Mutating an antibody against a Natronoarchaeum protein

The target is a halobacterial output domain-containing protein from Natronoarchaeum, possibly a single domain of it: MSSTALSDESARTVAEKVVDAISDAEGEAATELTPPLYDAIDPEALDAVTESMNSEGTIAFEYCGHEVRVDGDGEISIDG

The site spans helices, strands and loops, mixing hydrophobic and acidic side chains. The starting binder is an antibody Fv: VH: EVQLVQSGAEVKKPGESLKISCKGSGYTFTYYLIGWVRQMPGKGLEWMGIILVDDSLIRYSPSFQGQVTISADKSISTAYLQWSSLKASDTAMYYCARINVFIRSIKFWGQGTLVTVSS VL: DIQMTQSPSSLSASVGDRVTITCRASQSYGNRLNWYQQKPGKAPKLLIYAASSLQSGVPSRFSGSGSGTDFTLTISSLQPEDFATYYCQQGPFSSGTFGQGTKVEVK

Here is the predicted structure of the unmutated complex.
């Protein structure tokens, strides 16, 4: 009868994690970030790259004035 | 500051091999995508392909798949574009560029490498 | 593959003119459309990203608009340094496509 999300963290894409982390750092809702998520970013490209990387790999990019780094395990760091 | 410095102009004959380079500095080179763009004389810009310099990802535009090789040497922060057998139609300016994968923008460009292929 | 079609292919204009260049995509890839300026012998320079976001250091006379498949670059009052070729660019992750270019020449 009830459907339960067993782990929301494991279900989030890397792109969603990036947006959430930037939203937290800026103190703004994700929908208010500039450029807006749905208009400007390519979440599928980021996911494709991170899925192709080995676990020791890192990709970086700039978003909303922050340097974002994503490793091959999908872990995110911002500005350092 | 971020810089992409490309190797110098080349004059080659058809059938010769060639490898041109793009050296990045002022940032952690292996963290960023490098792309290659061709511009034939008097023509527009054409996307060729990308590499994550850590050799994790190489993708070619369909027009260039099998025509060139994109590679990198992370120990010297350098990406490469390579032909095994040049054709006269390979005469063009070639740019490298650092790509923001998330926004799909290209803020940083190399100065270009002119390749001339003629008999 | 995506096709990007720019209009016009060239135009002649005077300093002070309002210049409008359009870019049409064969299919929508959201608003991830970029505009570049290129002068002879130089690398392209990013002007506008995400359809309407002005790149840092670019004069405010440049603006971008549009969405979906139809995009516009506007120069509100052309300056002498704006005579150049302009390119739009959009596309999937690994195969981005440039428009054919629009050359803006001295009238």
């Amino acid at each position: 009868m009830s459907s339960t999300a067993l782990s929301d963290e494991s279900a989030r894409t890397v792109a969603e994690k990036v947006v959430d982390a930037i939203s937290d750092a800026e103190g703004e809702a994700a929908t208010e970030l500039t450029p807006p998520l749905y208009d400007a970013i390519d979440p599928e490209a980021l996911d494709a790259v991170t899925e192709s990387m080995n676990s020791e790999g890192t990709i970086a990019f700039e978003y909303c004035g922050h340097e974002v780094r994503v490793d091959g395990d999908g872990e995110i760091s911002i500005d350092g | 500051e971020v810089q992409l410095v490309q190797s110098g102009a080349e004059v080659k004959k058809p059938g010769e091999s060639l490898k041109i380079s793009c050296k990045g500095s002022g940032y952690t080179f292996t963290y960023y995508l490098i792309g290659w763009v061709r511009q034939m004389p008097g023509k527009g810009l054409e996307w060729m392909g990308i590499i994550l310099v850590d050799d994790s990802l190489i993708r070619y535009s369909p027009s260039f798949q099998g025509q060139v090789t994109i590679s990198a040497d992370k120990s010297i922060s350098t990406a490469y574009l390579q032909w095994s057998s040049l054709k006269a139609s390979d005469t063009a300016m070639y740019y490298c560029a650092r790509i923001n994968v998330f926004i799909r923008s290209i803020k940083f460009w190399g100065q270009g490498t002119l390749v001339t292929v003629s008999s | 593959d995506i096709q990007m079609t720019q209009s016009p292919s060239s135009l002649s204009a005077s300093v002070g003119d309002r210049v409008t260049i359009t870019c049409r995509a064969s299919q929508s890839y959201g608003n991830r459309l970029n505009w570049y300026q290129q002068k002879p012998g130089k690398a392209p320079k990013l002007l506008i990203y995400a359809a309407s976001s002005l790149q840092s250091g670019v004069p405010s006379r440049f603006s971008g608009s549009g969405s979906g498949t139809d995009f516009t670059l506007t120069i509100s009052s052309l300056q002498p340094e704006d005579f150049a070729t302009y390119y739009c660019q959009q596309g999937p992750f690994s195969s981005g496509t440039f428009g054919q270019g629009t050359k803006v020449e001295v009238k």

Binder residues are marked HC (heavy chain) or LC (light chain) and numbered sequentially along each chain; unmarked residues are the target's. Every structure and outcome here is computed, and none is measured in an assay.

Is binding expected to rise or fall with L to S at HC position 52 and F to P at HC position 102? The leucine touches M53 and I59, while the phenylalanine sits among V18, I41, L46, F61 and Y63 and forms a backbone hydrogen bond with D42. It is predicted to fall sharply, so the starting design stays. No reliable pose emerges, but serine may sacrifice hydrophobic contact and proline may distort CDR-H3.

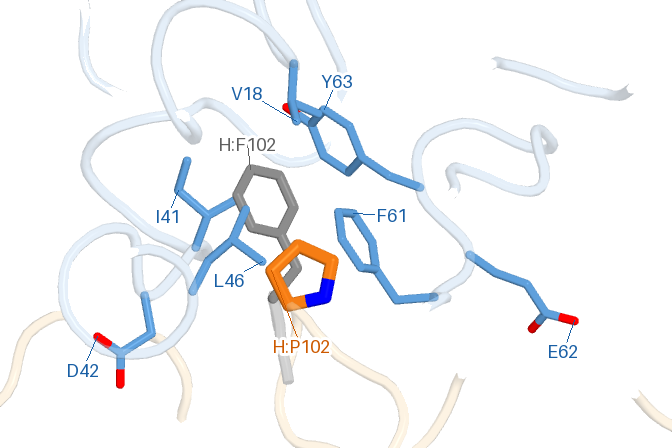
F to P at HC position 102 is overlaid on the earlier pose near I41, D42 and F61, with the old side chain gray, the new orange and target residues blue. Throughout, dashed lines are the polar contacts of just the one model drawn; some don't hold up in repeat predictions, and the text doesn't count them.

What do Y to F at HC position 31 and L to F at HC position 57 do to the complex? The tyrosine lies against T58, A60 and R69, the leucine against V49. They are predicted to strengthen it, and both carry forward. HC F31 keeps the same contacts, while HC F57 adds A48 and S52. Broader coverage of that helix may explain the gain, though neither mutation is isolated.

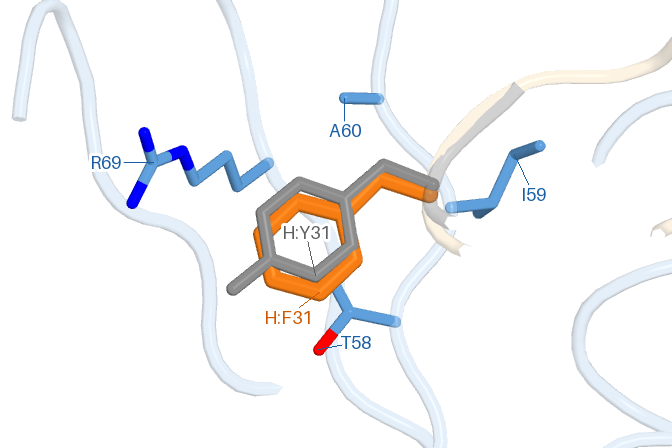
Y to F at HC position 31 appears beside T58, A60 and R69.

How do L to F at HC position 52 and N to Y at LC position 31 alter recognition? The leucine meets M53 and I59, and the asparagine touches D39, bonding backbone to backbone. Predicted recognition improves, making this the best design so far. HC F52 adds V49, and LC Y31 adds P35 and P36. Rings plausibly suit both places, one filling a hydrophobic patch and the other resting on prolines.

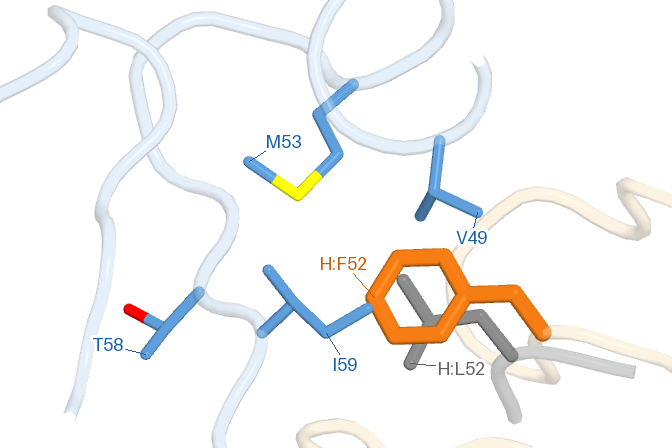
L to F at HC position 52 appears beside V49, M53 and I59.

Do Y to F at LC position 29 and A to E at LC position 50 weaken or strengthen binding? The tyrosine only grazes D39, and the alanine P35 and A40. Predicted binding holds about steady, and neither is kept. LC F29 has no lasting contact and LC E50 just brushes P35, suggesting both are peripheral.

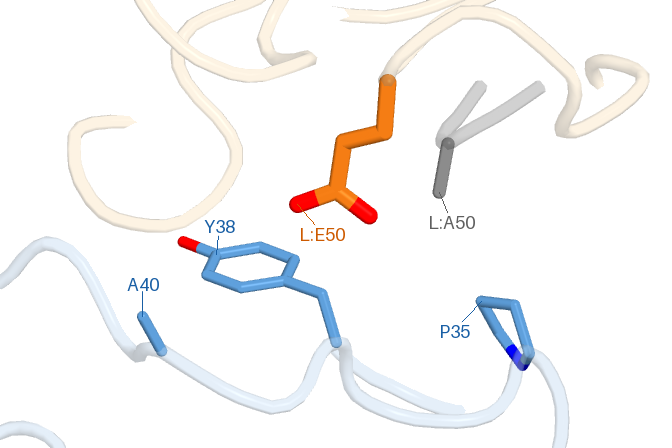
A to E at LC position 50 appears near P35, Y38 and A40.

Does combining F to D at HC position 31, Y to N at LC position 31 and F to L at LC position 93 help or hurt? The first ring touches T58, A60 and R69; the second P35, P36 and D39; the third A45 and V49. It hurts predicted binding and is dropped. HC D31 gains a salt bridge to R69 but loses packing there and on A60, LC N31 leaves the prolines, and LC L93 leaves V49. Lost packing probably outweighs the charge pair.

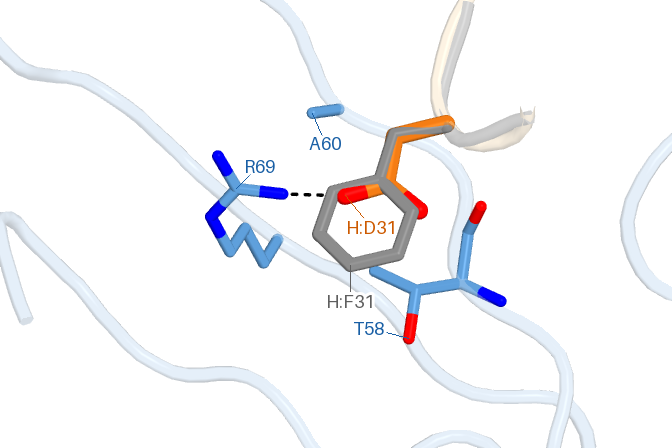
F to D at HC position 31 appears beside T58, A60 and R69.

What happens to affinity with Y to R at HC position 32 and A to R at LC position 50? The tyrosine touches A60 and hydrogen-bonds to E67; the alanine skims P35 and A40. Predicted affinity drops steeply, and both are discarded. With no trustworthy pose, contacts cannot explain why, though long arginines may fit poorly despite the target's acidity.

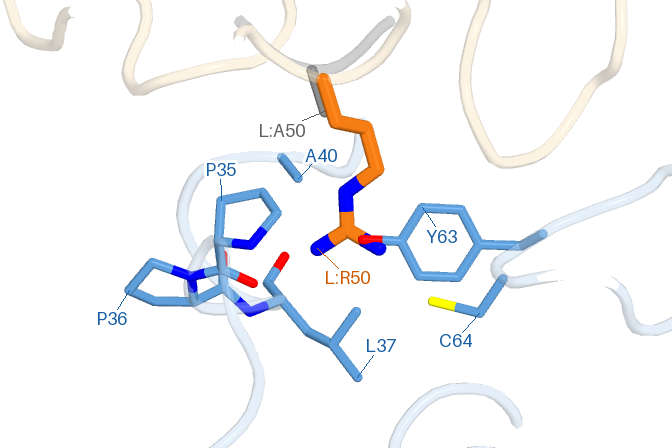
A to R at LC position 50 is overlaid on the earlier pose near P35, A40 and Y63.

Is a variant with F to N at HC position 31, F to L at HC position 52 and F to I at HC position 57 expected to keep, gain or lose binding? These rings cover strand residues T58, I59, A60 and R69, along with A48, V49, S52 and M53. It is expected to lose a great deal and is set aside. HC N31 packs only against T58, and both HC L52 and HC I57 miss V49. Thinner packing across this face is the likely cause.

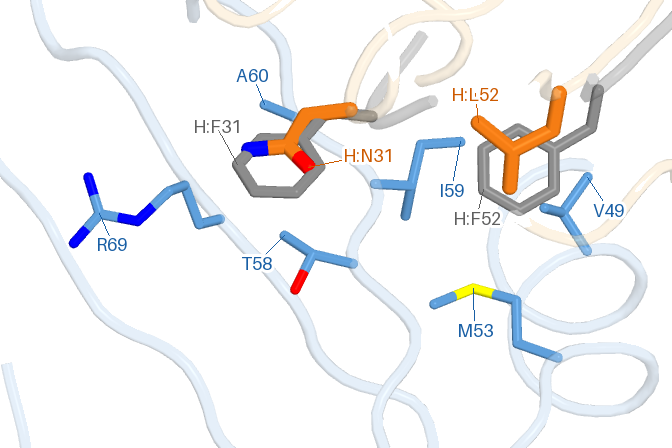
F to N at HC position 31 and F to L at HC position 52 appear with V49, M53, T58 and A60.

What do just F to D at HC position 31 and Y to N at LC position 31 do to the complex? The phenylalanine covers T58, A60 and R69, and the tyrosine P35, P36 and D39. They weaken the modelled complex and are dropped. The R69 salt bridge again forms as ring packing disappears, so this pair is costly even with LC F93 intact.

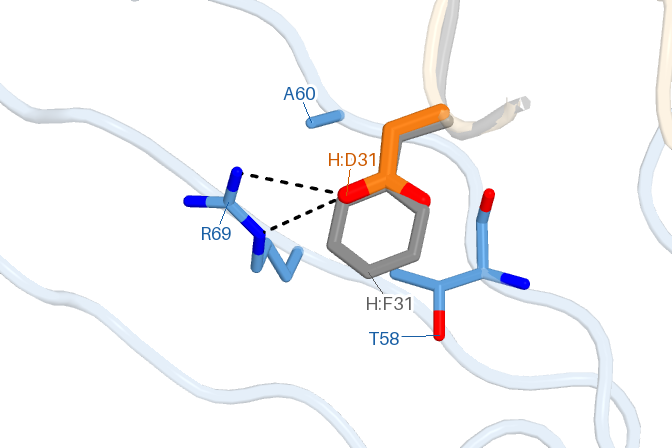
F to D at HC position 31 is shown with T58, A60 and R69.

How do V to P at HC position 53 and F to L at HC position 102 alter recognition? The valine has no stable contact; the phenylalanine nestles among V18, I22, I41, L46, F61 and Y63. Predicted recognition improves, and both carry forward. HC P53 stays off the target, while HC L102 retains only I41, F61, Y63 and the backbone bond to D42. The contacts do not explain the gain; leucine might fit more easily, or proline might steady CDR-H2.

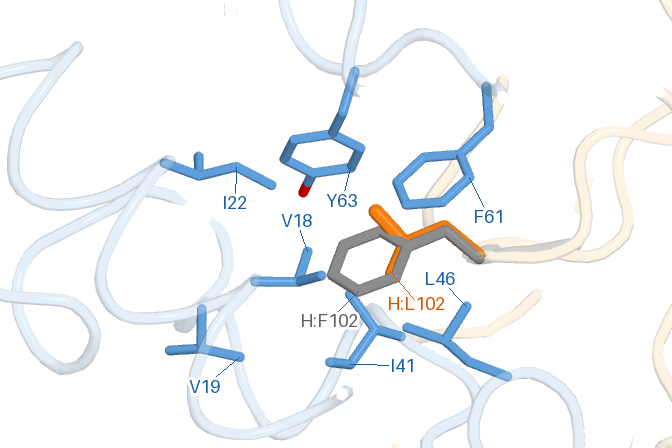
F to L at HC position 102 appears among V18, I41, F61 and Y63.

Do D to N at HC position 55, P to K at LC position 92 and F to L at LC position 93 weaken or strengthen binding? The aspartate hydrogen-bonds to S52, the proline makes no lasting contact, and the phenylalanine touches A45 and V49. They strengthen predicted binding, and all join the best design so far. HC N55 also bonds to the S52 backbone, LC K92 touches D42 and forms a salt bridge with E44, and LC L93 keeps A45 while its backbone bonds to D42. Together these polar links may outweigh the salt bridge lost between HC R104 and D42.

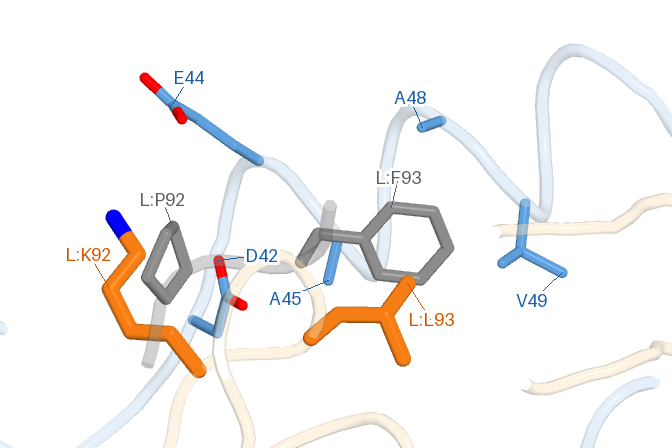
P to K at LC position 92 and F to L at LC position 93 appear near D42, E44 and A45.

Do T to S at HC position 28 and Y to I at LC position 29 help or hurt? The threonine has no persistent contact, and the tyrosine grazes D39. Predicted binding is about unchanged, so neither is adopted. The replacements engage just as little, which probably explains the tolerance.

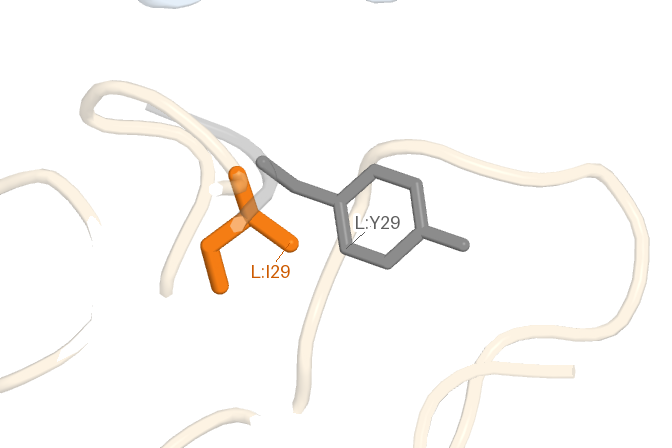
Y to I at LC position 29 is shown, with no target residue close enough to draw.

What do R to F at LC position 32 and L to K at LC position 93 do to affinity? The arginine hydrogen-bonds to the backbones of Y38, D39 and I41; the leucine touches A45 and bonds to D42. They lower predicted affinity and are dropped. LC F32 rests against A40, I41 and D42 without those bonds, and LC K93 loses steady contact. Either loss could be responsible.

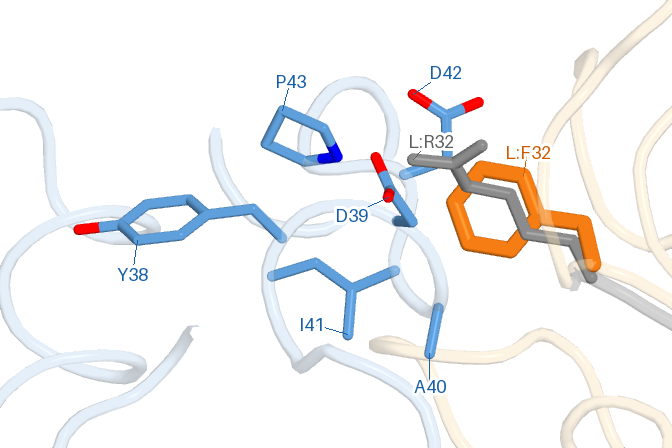
R to F at LC position 32 appears beside Y38, D39 and I41.

Is binding expected to rise or fall with F to L at HC position 31 and Y to F at LC position 31? The phenylalanine meets T58, A60 and R69, and the tyrosine P35, P36, D39 and A40. It is expected to fall, and neither is kept. HC L31 no longer reaches R69, whereas LC F31 preserves its contacts. That points toward the heavy-chain mutation, although the missing hydroxyl could matter too.

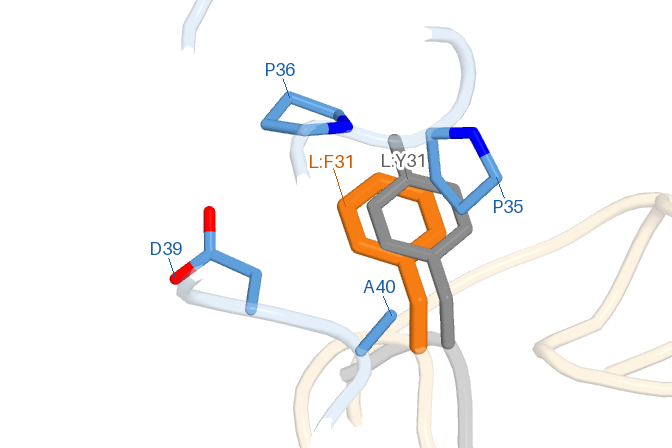
Y to F at LC position 31 appears beside P35, P36, D39 and A40.

What do R to F at LC position 32 and L to Y at LC position 93 do to the complex? The arginine holds the backbone around D39, and the leucine lies against A45. They are predicted to weaken it and are discarded. LC F32 again lacks the hydrogen bonds, while LC Y93 keeps its D42 bond but loses A45. The repeated setback suggests arginine's hydrogen-bond donors matter, though it is never replaced alone.

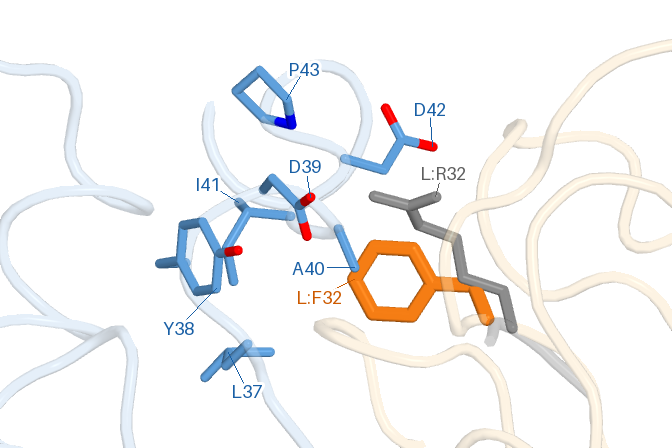
R to F at LC position 32 is shown with Y38, D39, I41 and D42.

How do R to Y at HC position 98 and Y to V at LC position 31 alter recognition? The arginine forms a salt bridge with E62; the tyrosine covers P35, P36, D39 and A40. Predicted recognition worsens greatly, so the best design so far stands. The pose is too uncertain to read, but tyrosine cannot replace the charge, and valine may be too short for the prolines.

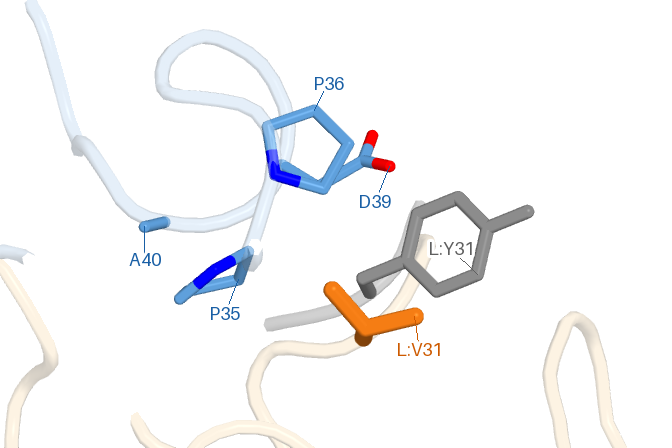
Y to V at LC position 31 is overlaid on the earlier pose near P35, P36 and D39.

Do I to D at HC position 103, Y to E at LC position 31 and S to D at LC position 94 help or hurt? The isoleucine touches I41 and Y63, the tyrosine covers P35, P36, D39 and A40, and the serine grazes D42. They hurt predicted binding badly and are dropped. HC D103 merely brushes A40, LC E31 keeps only D39, and LC D94 makes no lasting contact. Lost packing and repulsion from D39 and D42 probably combine.

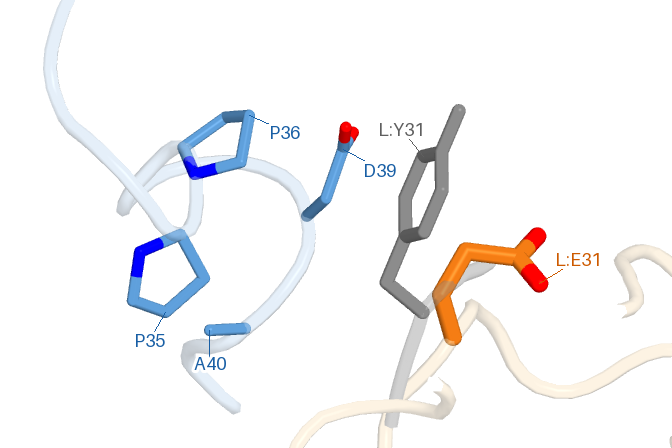
Y to E at LC position 31 appears beside P35, P36, D39 and A40.

The best design overall, predicted to bind far better than the start and with a confidently modelled interface, carries HC F31, F52, P53, N55, F57 and L102, plus LC Y31, K92 and L93: VH: EVQLVQSGAEVKKPGESLKISCKGSGYTFTFYLIGWVRQMPGKGLEWMGIIFPDNSFIRYSPSFQGQVTISADKSISTAYLQWSSLKASDTAMYYCARINVLIRSIKFWGQGTLVTVSS VL: DIQMTQSPSSLSASVGDRVTITCRASQSYGYRLNWYQQKPGKAPKLLIYAASSLQSGVPSRFSGSGSGTDFTLTISSLQPEDFATYYCQQGKLSSGTFGQGTKVEVK

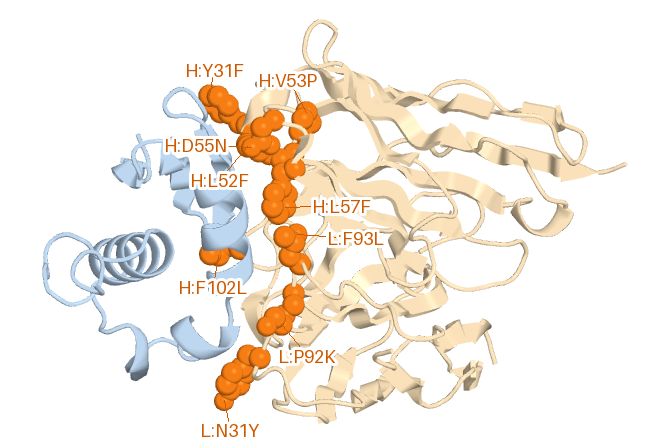
The final complex shows the target in pale blue, the binder in pale orange and side chains changed from the start as orange spheres.

The predictions favor a hydrophobic CDR-H3 tip, with HC V101, L102 and I103 against the patch around I41, F61 and Y63. Around it they favor aromatic rings: HC F31 on the strands, HC F52 and HC F57 around V49, and LC Y31 on P35 and P36. Favored polar partners are HC R98 for E62, LC K92 for E44, HC N55 for S52 and LC R32 for the backbone near D39. Since the mutations come in groups, individual contributions remain inferences. The predictions argue against shrinking those surrounding rings, putting proline at HC position 102, adding acids near D39 and D42, or placing arginines together at HC position 32 and LC position 50.